# Mutating a nanobody against a Bacteroidota protein

The target was a dinitrogenase iron-molybdenum cofactor biosynthesis domain-containing protein from Bacteroidota.

Target sequence: MKRAISALNCQIDEIIAPLFYKCRMFCIHDSELGRANYYENPYFKKSEGYEEDLVDWIVTHGVEEAYSMRFRPKVRALLEAANIKVVELPDQDRSVEEVIESFES

Starting nanobody: QVQLQESGGGLVQAGGSLRLSCAASGTISSFNAMGWYRQAPGKERELVAGIVRGGTTTYADSVKSRFTISRDNAKNTVYLQMNSLKPEDTAVYYCAAYRRGPGLTTYWGQGTQVTVSS

Modelled complex:
């Protein structure tokens, strides 16, 4: 339904950001509307210790699945506790657009 | 046990304002996040605005600058100030609250109708 992808910027052809928590932006794709929206990560410039706040913020968007190359153990645990499926992508350069296209197969 | 009660909906002319309130009742005294969603007839429920316990907010692009979410953590109440209302804002508005923990983690209100006439 709604899926969050860690992103470097708001360009759909840019490679995804490697870490879910420490990424500049999130792309939130809604498969029912066929749209992707970009949000600045409010915790990107903050020091460590905002994992709960970030996950709570992700929850407000109605996200059901989270996509990135890596998830720290605390971030994974918080997402799973919020009933958000954690999807680890291969450690290779894939664009946000390529990840979105994989939702349709 | 947990109940969310919306109030403040109604009929308003385009360009007008409304303030929605959502109060929590039952056994919980706090939530990790609260928000407002809306559903127009024949459409999916969509996020309008959200606020986490620490105060960080998010808004749908369509309501940015016109709507303001706020939360009174002591009362477990969330507010939505809606200004410069448009006919496109016509929907049932739902309060939602999230609490981390075992069992049911998301709670929904029953909804309040907002109708914006042109």

All structures and outcomes here came from computing and comparing models, not from measurement.

## CDR3 and its neighbours against the target helices

Step 1 was Y98N in the nanobody's CDR3 (numbering is sequential along each chain), replacing a tyrosine that rested against target V59 and A82. Against the starting design, the first baseline, predicted binding was far weaker. The variant had no reliable placement, probably because a small, polar asparagine could not cover that hydrophobic patch.

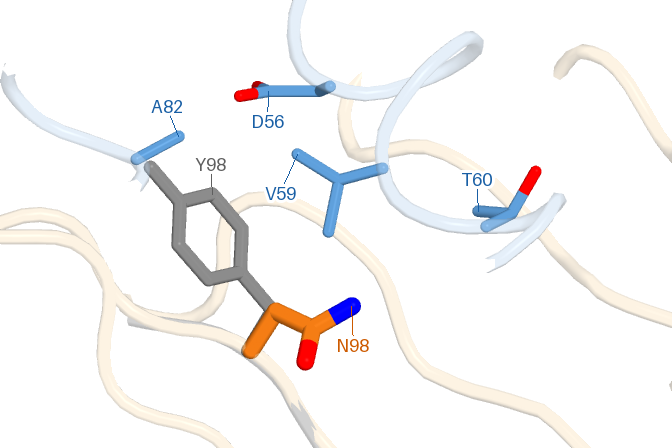
Y98N overlaid on the earlier pose, with the old side chain gray, the new one orange, and target D56, V59, T60 and A82 blue. Each close-up shows one of several predicted models, with close polar atoms joined by dashes; the description keeps to bonds found in a majority of the models.

Step 2 was G50N+Y98N, pairing that mutation with one at a CDR2 glycine that only grazed target T60. The predicted effect, judged against the baseline, was a large reduction in binding. No convincing complex formed, and since Y98N had done as much alone, nothing could be concluded about G50N.

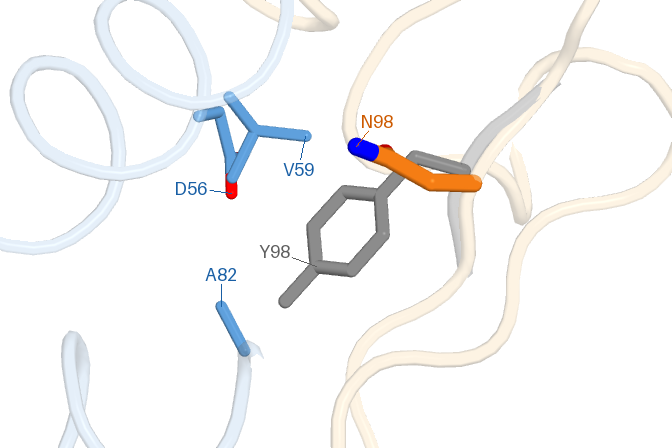
Y98N from the double mutant, overlaid on the earlier pose beside target D56, V59 and A82.

Step 3, R100H, replaced a CDR3 arginine that lay against target E52 and formed salt bridges with E52 and D56. It yielded a binder expected to grip far less firmly, with no well-defined position on the target. Histidine is shorter and mostly neutral, so it presumably could not bridge the two carboxylates.

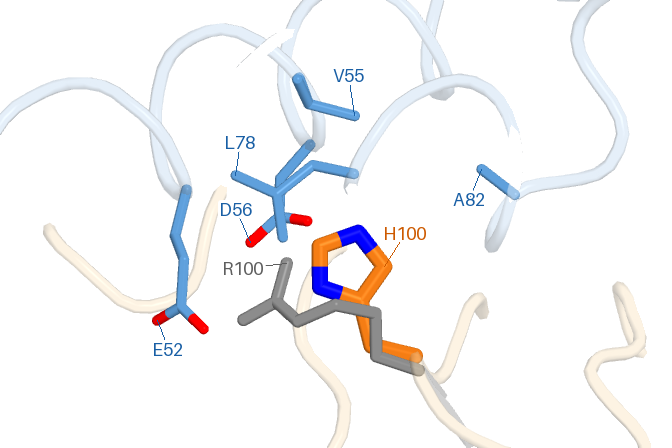
R100H with target E52, V55, D56, L78 and A82.

Step 4, N32I, changed a CDR1 asparagine that sat against target D56. Once it was in the sequence, computed affinity was much lower. The docking became uncertain, perhaps because a branched hydrocarbon made a poor neighbour for a carboxylate that needs water or polar partners.

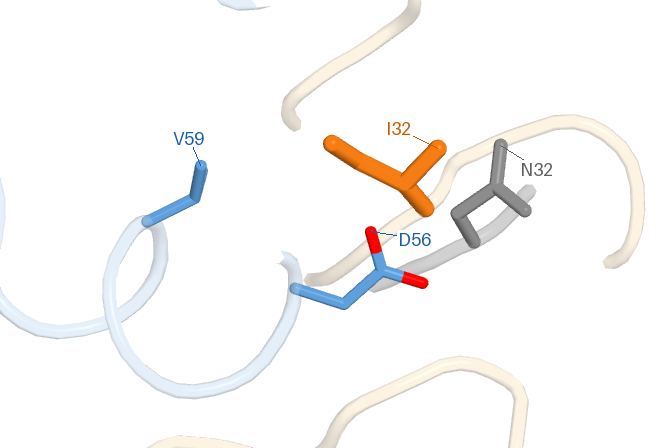
N32I with target D56 and V59.

## The CDR2 turn

Step 5, G54D, added a side chain where the binder's glycine had no consistent target contact. In the models it seemed to help binding, and it joined the baseline. D54 hydrogen-bonded to target Y43 and packed against Y43 and D53, while binder V52 also gained contact with D53. These additions apparently outweighed the cost of bringing two aspartates close together.

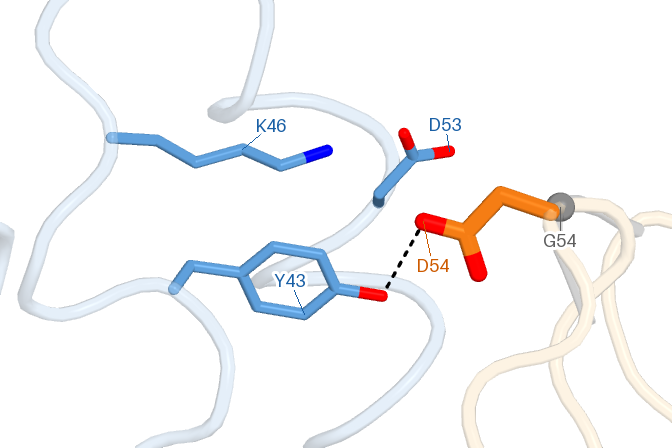
G54D with target Y43, K46 and D53.

Step 6, D54P, exchanged that aspartate, with its contacts to target Y43 and D53, for proline. Against the new baseline, predicted binding was far weaker, and no dependable pose emerged. Proline has no side-chain group to bond with the tyrosine, and its ring may also have distorted the turn.

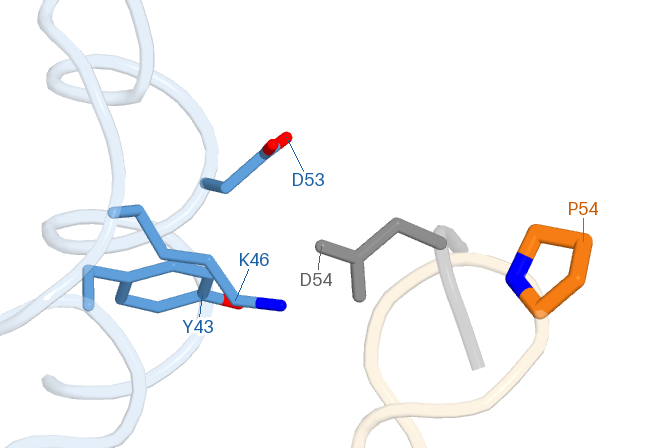
D54P with target Y43, K46 and D53.

## CDR3 at the acidic and hydrophobic patches

Step 7 repeated R100H, now alongside D54, again removing the arginine that bridged target E52 and D56. The computed effect was a large reduction in binding. The complex was again poorly defined, suggesting that the added CDR2 contacts could not stand in for those salt bridges.

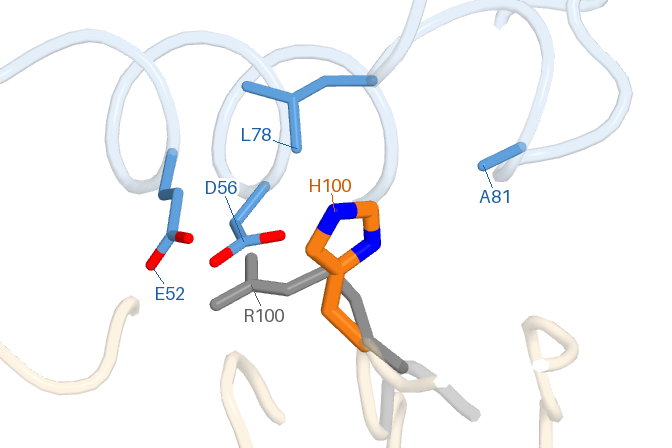
R100H with target E52, D56, L78 and A81.

Step 8, Y98V, put valine in place of the ring lying on target V59 and A82. The resulting binder was predicted to hold much less firmly and found no settled position. Hydrophobicity alone seemed insufficient here, as valine lacks an aromatic ring's reach and broad face.

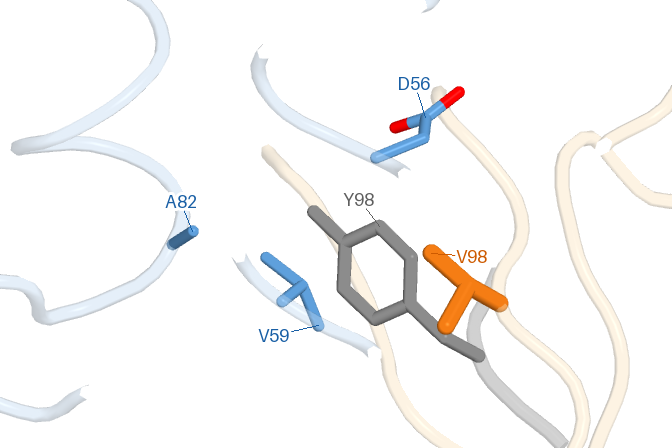
Y98V with target D56, V59 and A82.

Step 9, R100D, reversed the charge of the residue paired with target E52 and D56. With it in place, expected affinity was far lower. There was no trustworthy complex to inspect, but a carboxylate facing two others would likely turn attraction into repulsion.

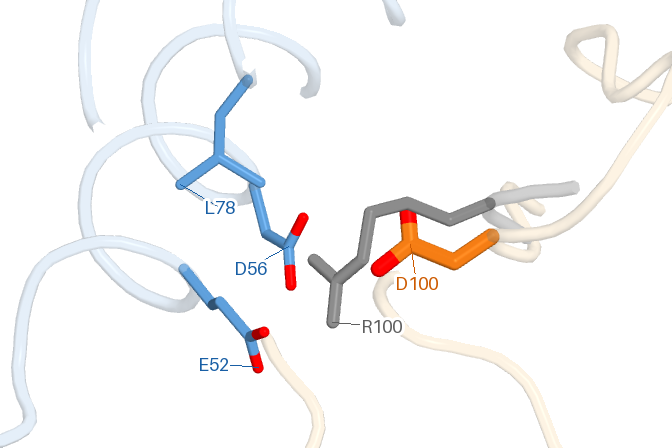
R100D overlaid on the earlier pose beside target E52, D56 and L78.

## Along CDR2 and across to CDR1

Step 10, D54T, replaced the aspartate that bonded to target Y43 and sat close to target D53. It appeared to hurt modelled binding. Threonine hydrogen-bonded to D53 but gave up Y43, and binder V52 lost its contact with D53. Relieving the like-charge pairing was seemingly worth less than the contacts surrendered.

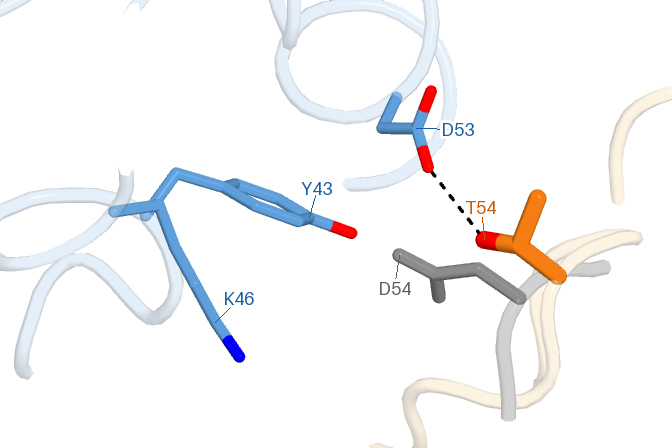
D54T with target Y43, K46 and D53.

Step 11 was T58D+R100K. Binder T58 had touched and hydrogen-bonded to target H61, while R100 had bridged target E52 and D56. Relative to the baseline, predicted binding was far weaker, with no credible docking. Lysine may have lacked arginine's ability to span both acids, or the new aspartate may have suited this acidic target poorly, but neither mutation was tested alone.

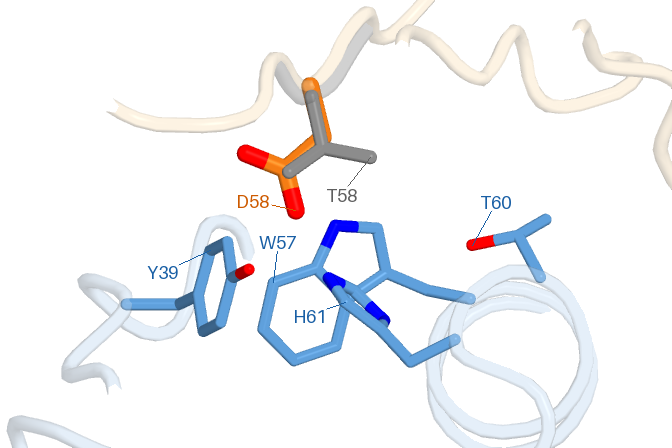
T58D from the double mutant, overlaid on the earlier pose beside target Y39, W57, T60 and H61.

Step 12, Y59H, altered a binder tyrosine that only brushed target Y39. Its computed effect was a reduction in binding. Histidine made the same marginal approach, so the contacts did not explain the loss.

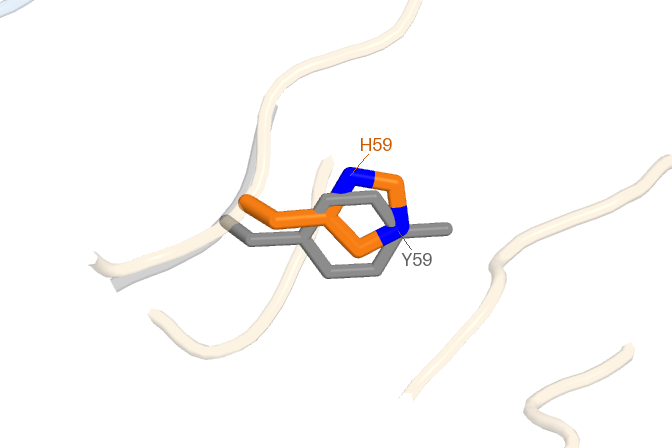
Y59H, with no target residue near enough to be drawn.

Step 13, T58P, removed the threonine that leaned on target H61 and hydrogen-bonded to it. This gave a binder predicted to grip more firmly, and the baseline became G54D+T58P. Proline lay against target W57 instead, while binder T56 stopped packing against target Y43 but kept its hydrogen bond. Proline rings often sit well on aromatic faces, which may have more than repaid the lost contacts.

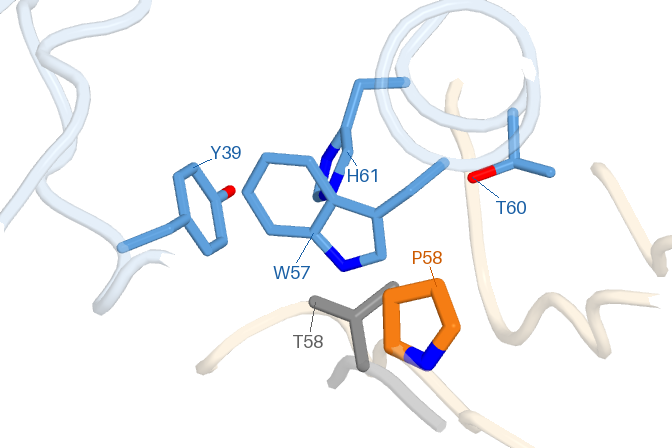
T58P with target Y39, W57, T60 and H61.

Step 14, A33P, changed a CDR1 alanine that scarcely reached target D56 and T60. Once it was introduced, predicted affinity was lower. Proline packed against both residues, but binder R100 lost a contact it had in the baseline with target L78. The tighter local fit may have come at the price of shifting CDR3.

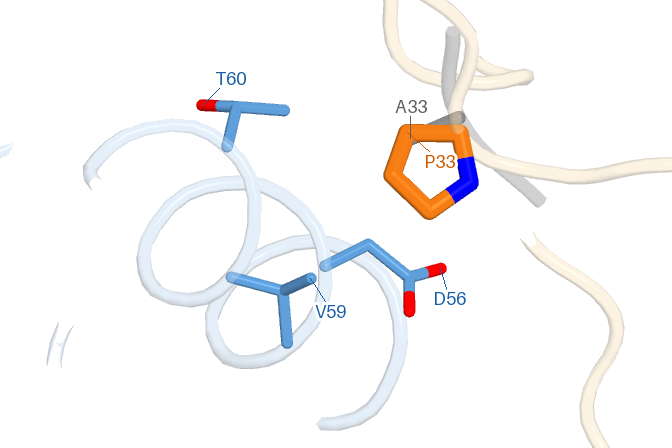
A33P with target D56, V59 and T60.

Step 15, T56L, replaced the binder threonine that touched target P42 and hydrogen-bonded to target Y43. It seemed to hurt computed binding badly, leaving the nanobody's placement unresolved. Losing the hydroxyl was a plausible cause, though leucine's extra bulk could also have crowded the target loop.

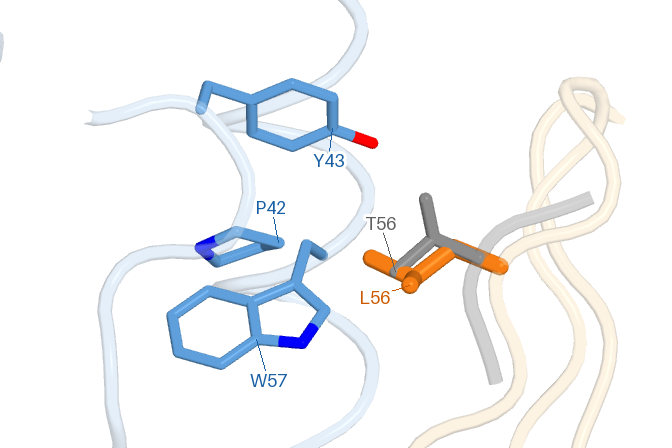
T56L with target P42, Y43 and W57.

Step 16, D54S, shortened the side chain that engaged target Y43 and D53. Compared with the baseline, modelled binding was far weaker. Like threonine, serine hydrogen-bonded to D53 and let go of Y43, and binder V52 again parted from D53. That pattern probably contributed, but it did not explain why this drop was larger than threonine's on the earlier baseline.

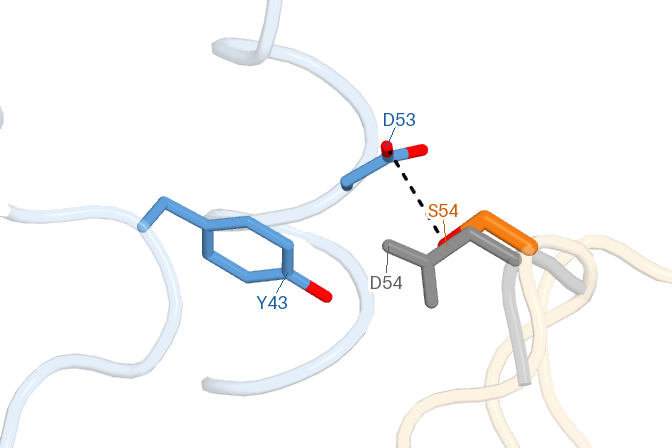
D54S with target Y43 and D53.

## The length of CDR3

Step 17 was Y98F+G103R. In this baseline binder Y98 rested on target V59, and G103 only skimmed target A81. The predicted effect was an improvement in binding, and both mutations were carried forward. F98 kept the V59 contact, suggesting that the ring mattered more than its hydroxyl. R103 made hydrogen bonds to target N83 and the backbone of target E80, near the end of a helix, where exposed carbonyls suit arginine. Those bonds offered a plausible explanation, but the gain could be assigned only to the pair.

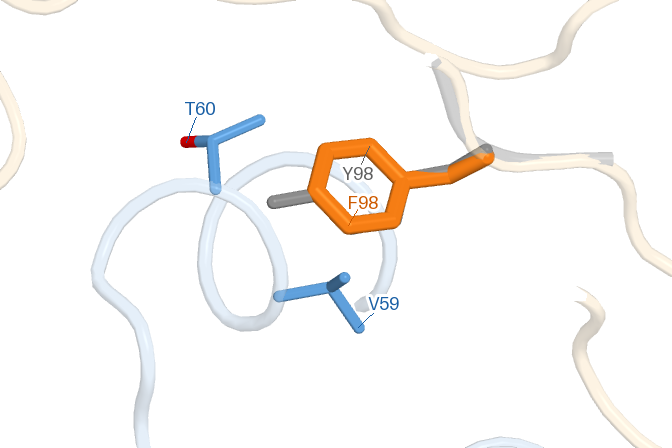
Y98F from the double mutant, with target V59 and T60.

Step 18, R99L, replaced a CDR3 arginine with no persistent target contact. The binder was expected to grip about as firmly as the baseline, which stayed as it was. Leucine found no regular partner either, so this side chain probably contributed little, despite lying between two sensitive positions.

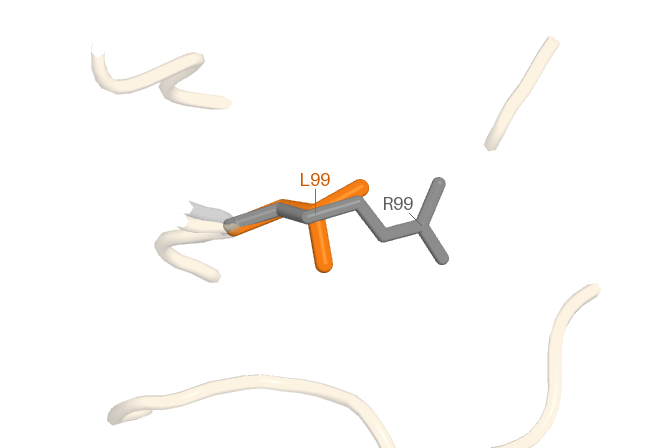
R99L, with no target residue near enough to be drawn.

## The CDR2 turn beside target Y43

Step 19, D54G, restored the original glycine in place of the aspartate contacting target Y43 and D53. With glycine back, computed affinity was lower, and D54 was retained. Only a glancing contact with D53 remained, supporting the inference that reaching Y43 still mattered after the other changes.

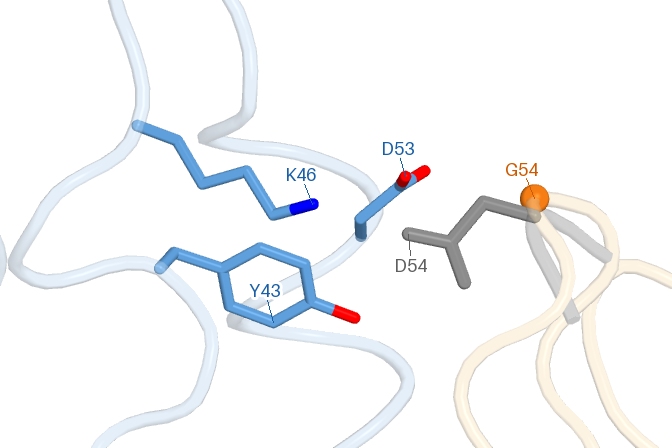
D54G with target Y43, K46 and D53.

## The whole interface

The best design was the baseline from step 17, G54D+T58P+Y98F+G103R. It was predicted to bind far better than the start, with a confidently modelled interface.

Final nanobody: QVQLQESGGGLVQAGGSLRLSCAASGTISSFNAMGWYRQAPGKERELVAGIVRDGTTPYADSVKSRFTISRDNAKNTVYLQMNSLKPEDTAVYYCAAFRRGPRLTTYWGQGTQVTVSS

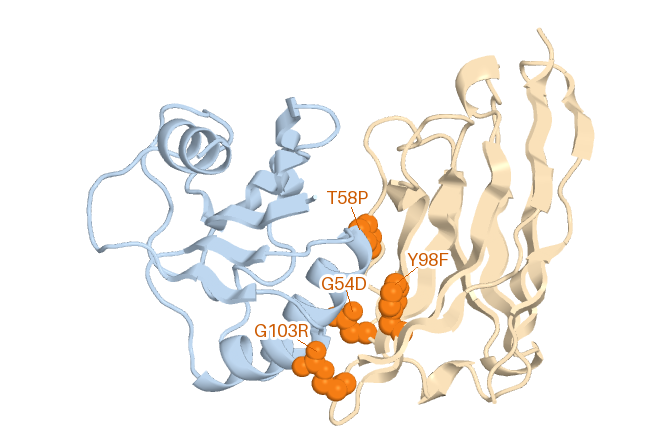
The final complex, with the target pale blue, the binder pale orange and the side chains that differ from the start as orange spheres.

In CDR3, the predictions favored arginine at position 100, bridging target E52 and D56 and touching L78, and an aromatic ring at 98 over target V59. Phenylalanine there did well together with arginine at 103, which reached target E80 and N83. In CDR2, they favored aspartate at 54 and threonine at 56, both hydrogen-bonded to target Y43, and proline at 58 against target W57.

Several other binder residues supported the final interface but were never varied, so their preferences remained unknown. V52 lay against target D53, D56 and W57, L47 covered target T60 and H61, and Y37 bonded to the backbone of target T60. L104 touched target V59 and A82 and shared a backbone hydrogen bond with target A81. E44 formed a salt bridge with target K2, though close to the target's acidic D30 and E32.

The predictions argued against histidine or aspartate at binder position 100, small side chains at 98, and hydrophobic replacements for the polar residues at 32 and 56. They also disfavored proline at 33 or 54, histidine at 59, and the glycine, serine or threonine at 54 that left target Y43 with one fewer partner. Overall, they favored a binder that offered a long positive side chain to the target's acidic pair, rings to its hydrophobic surfaces, and well-placed hydrogen bonds to the flanking loops.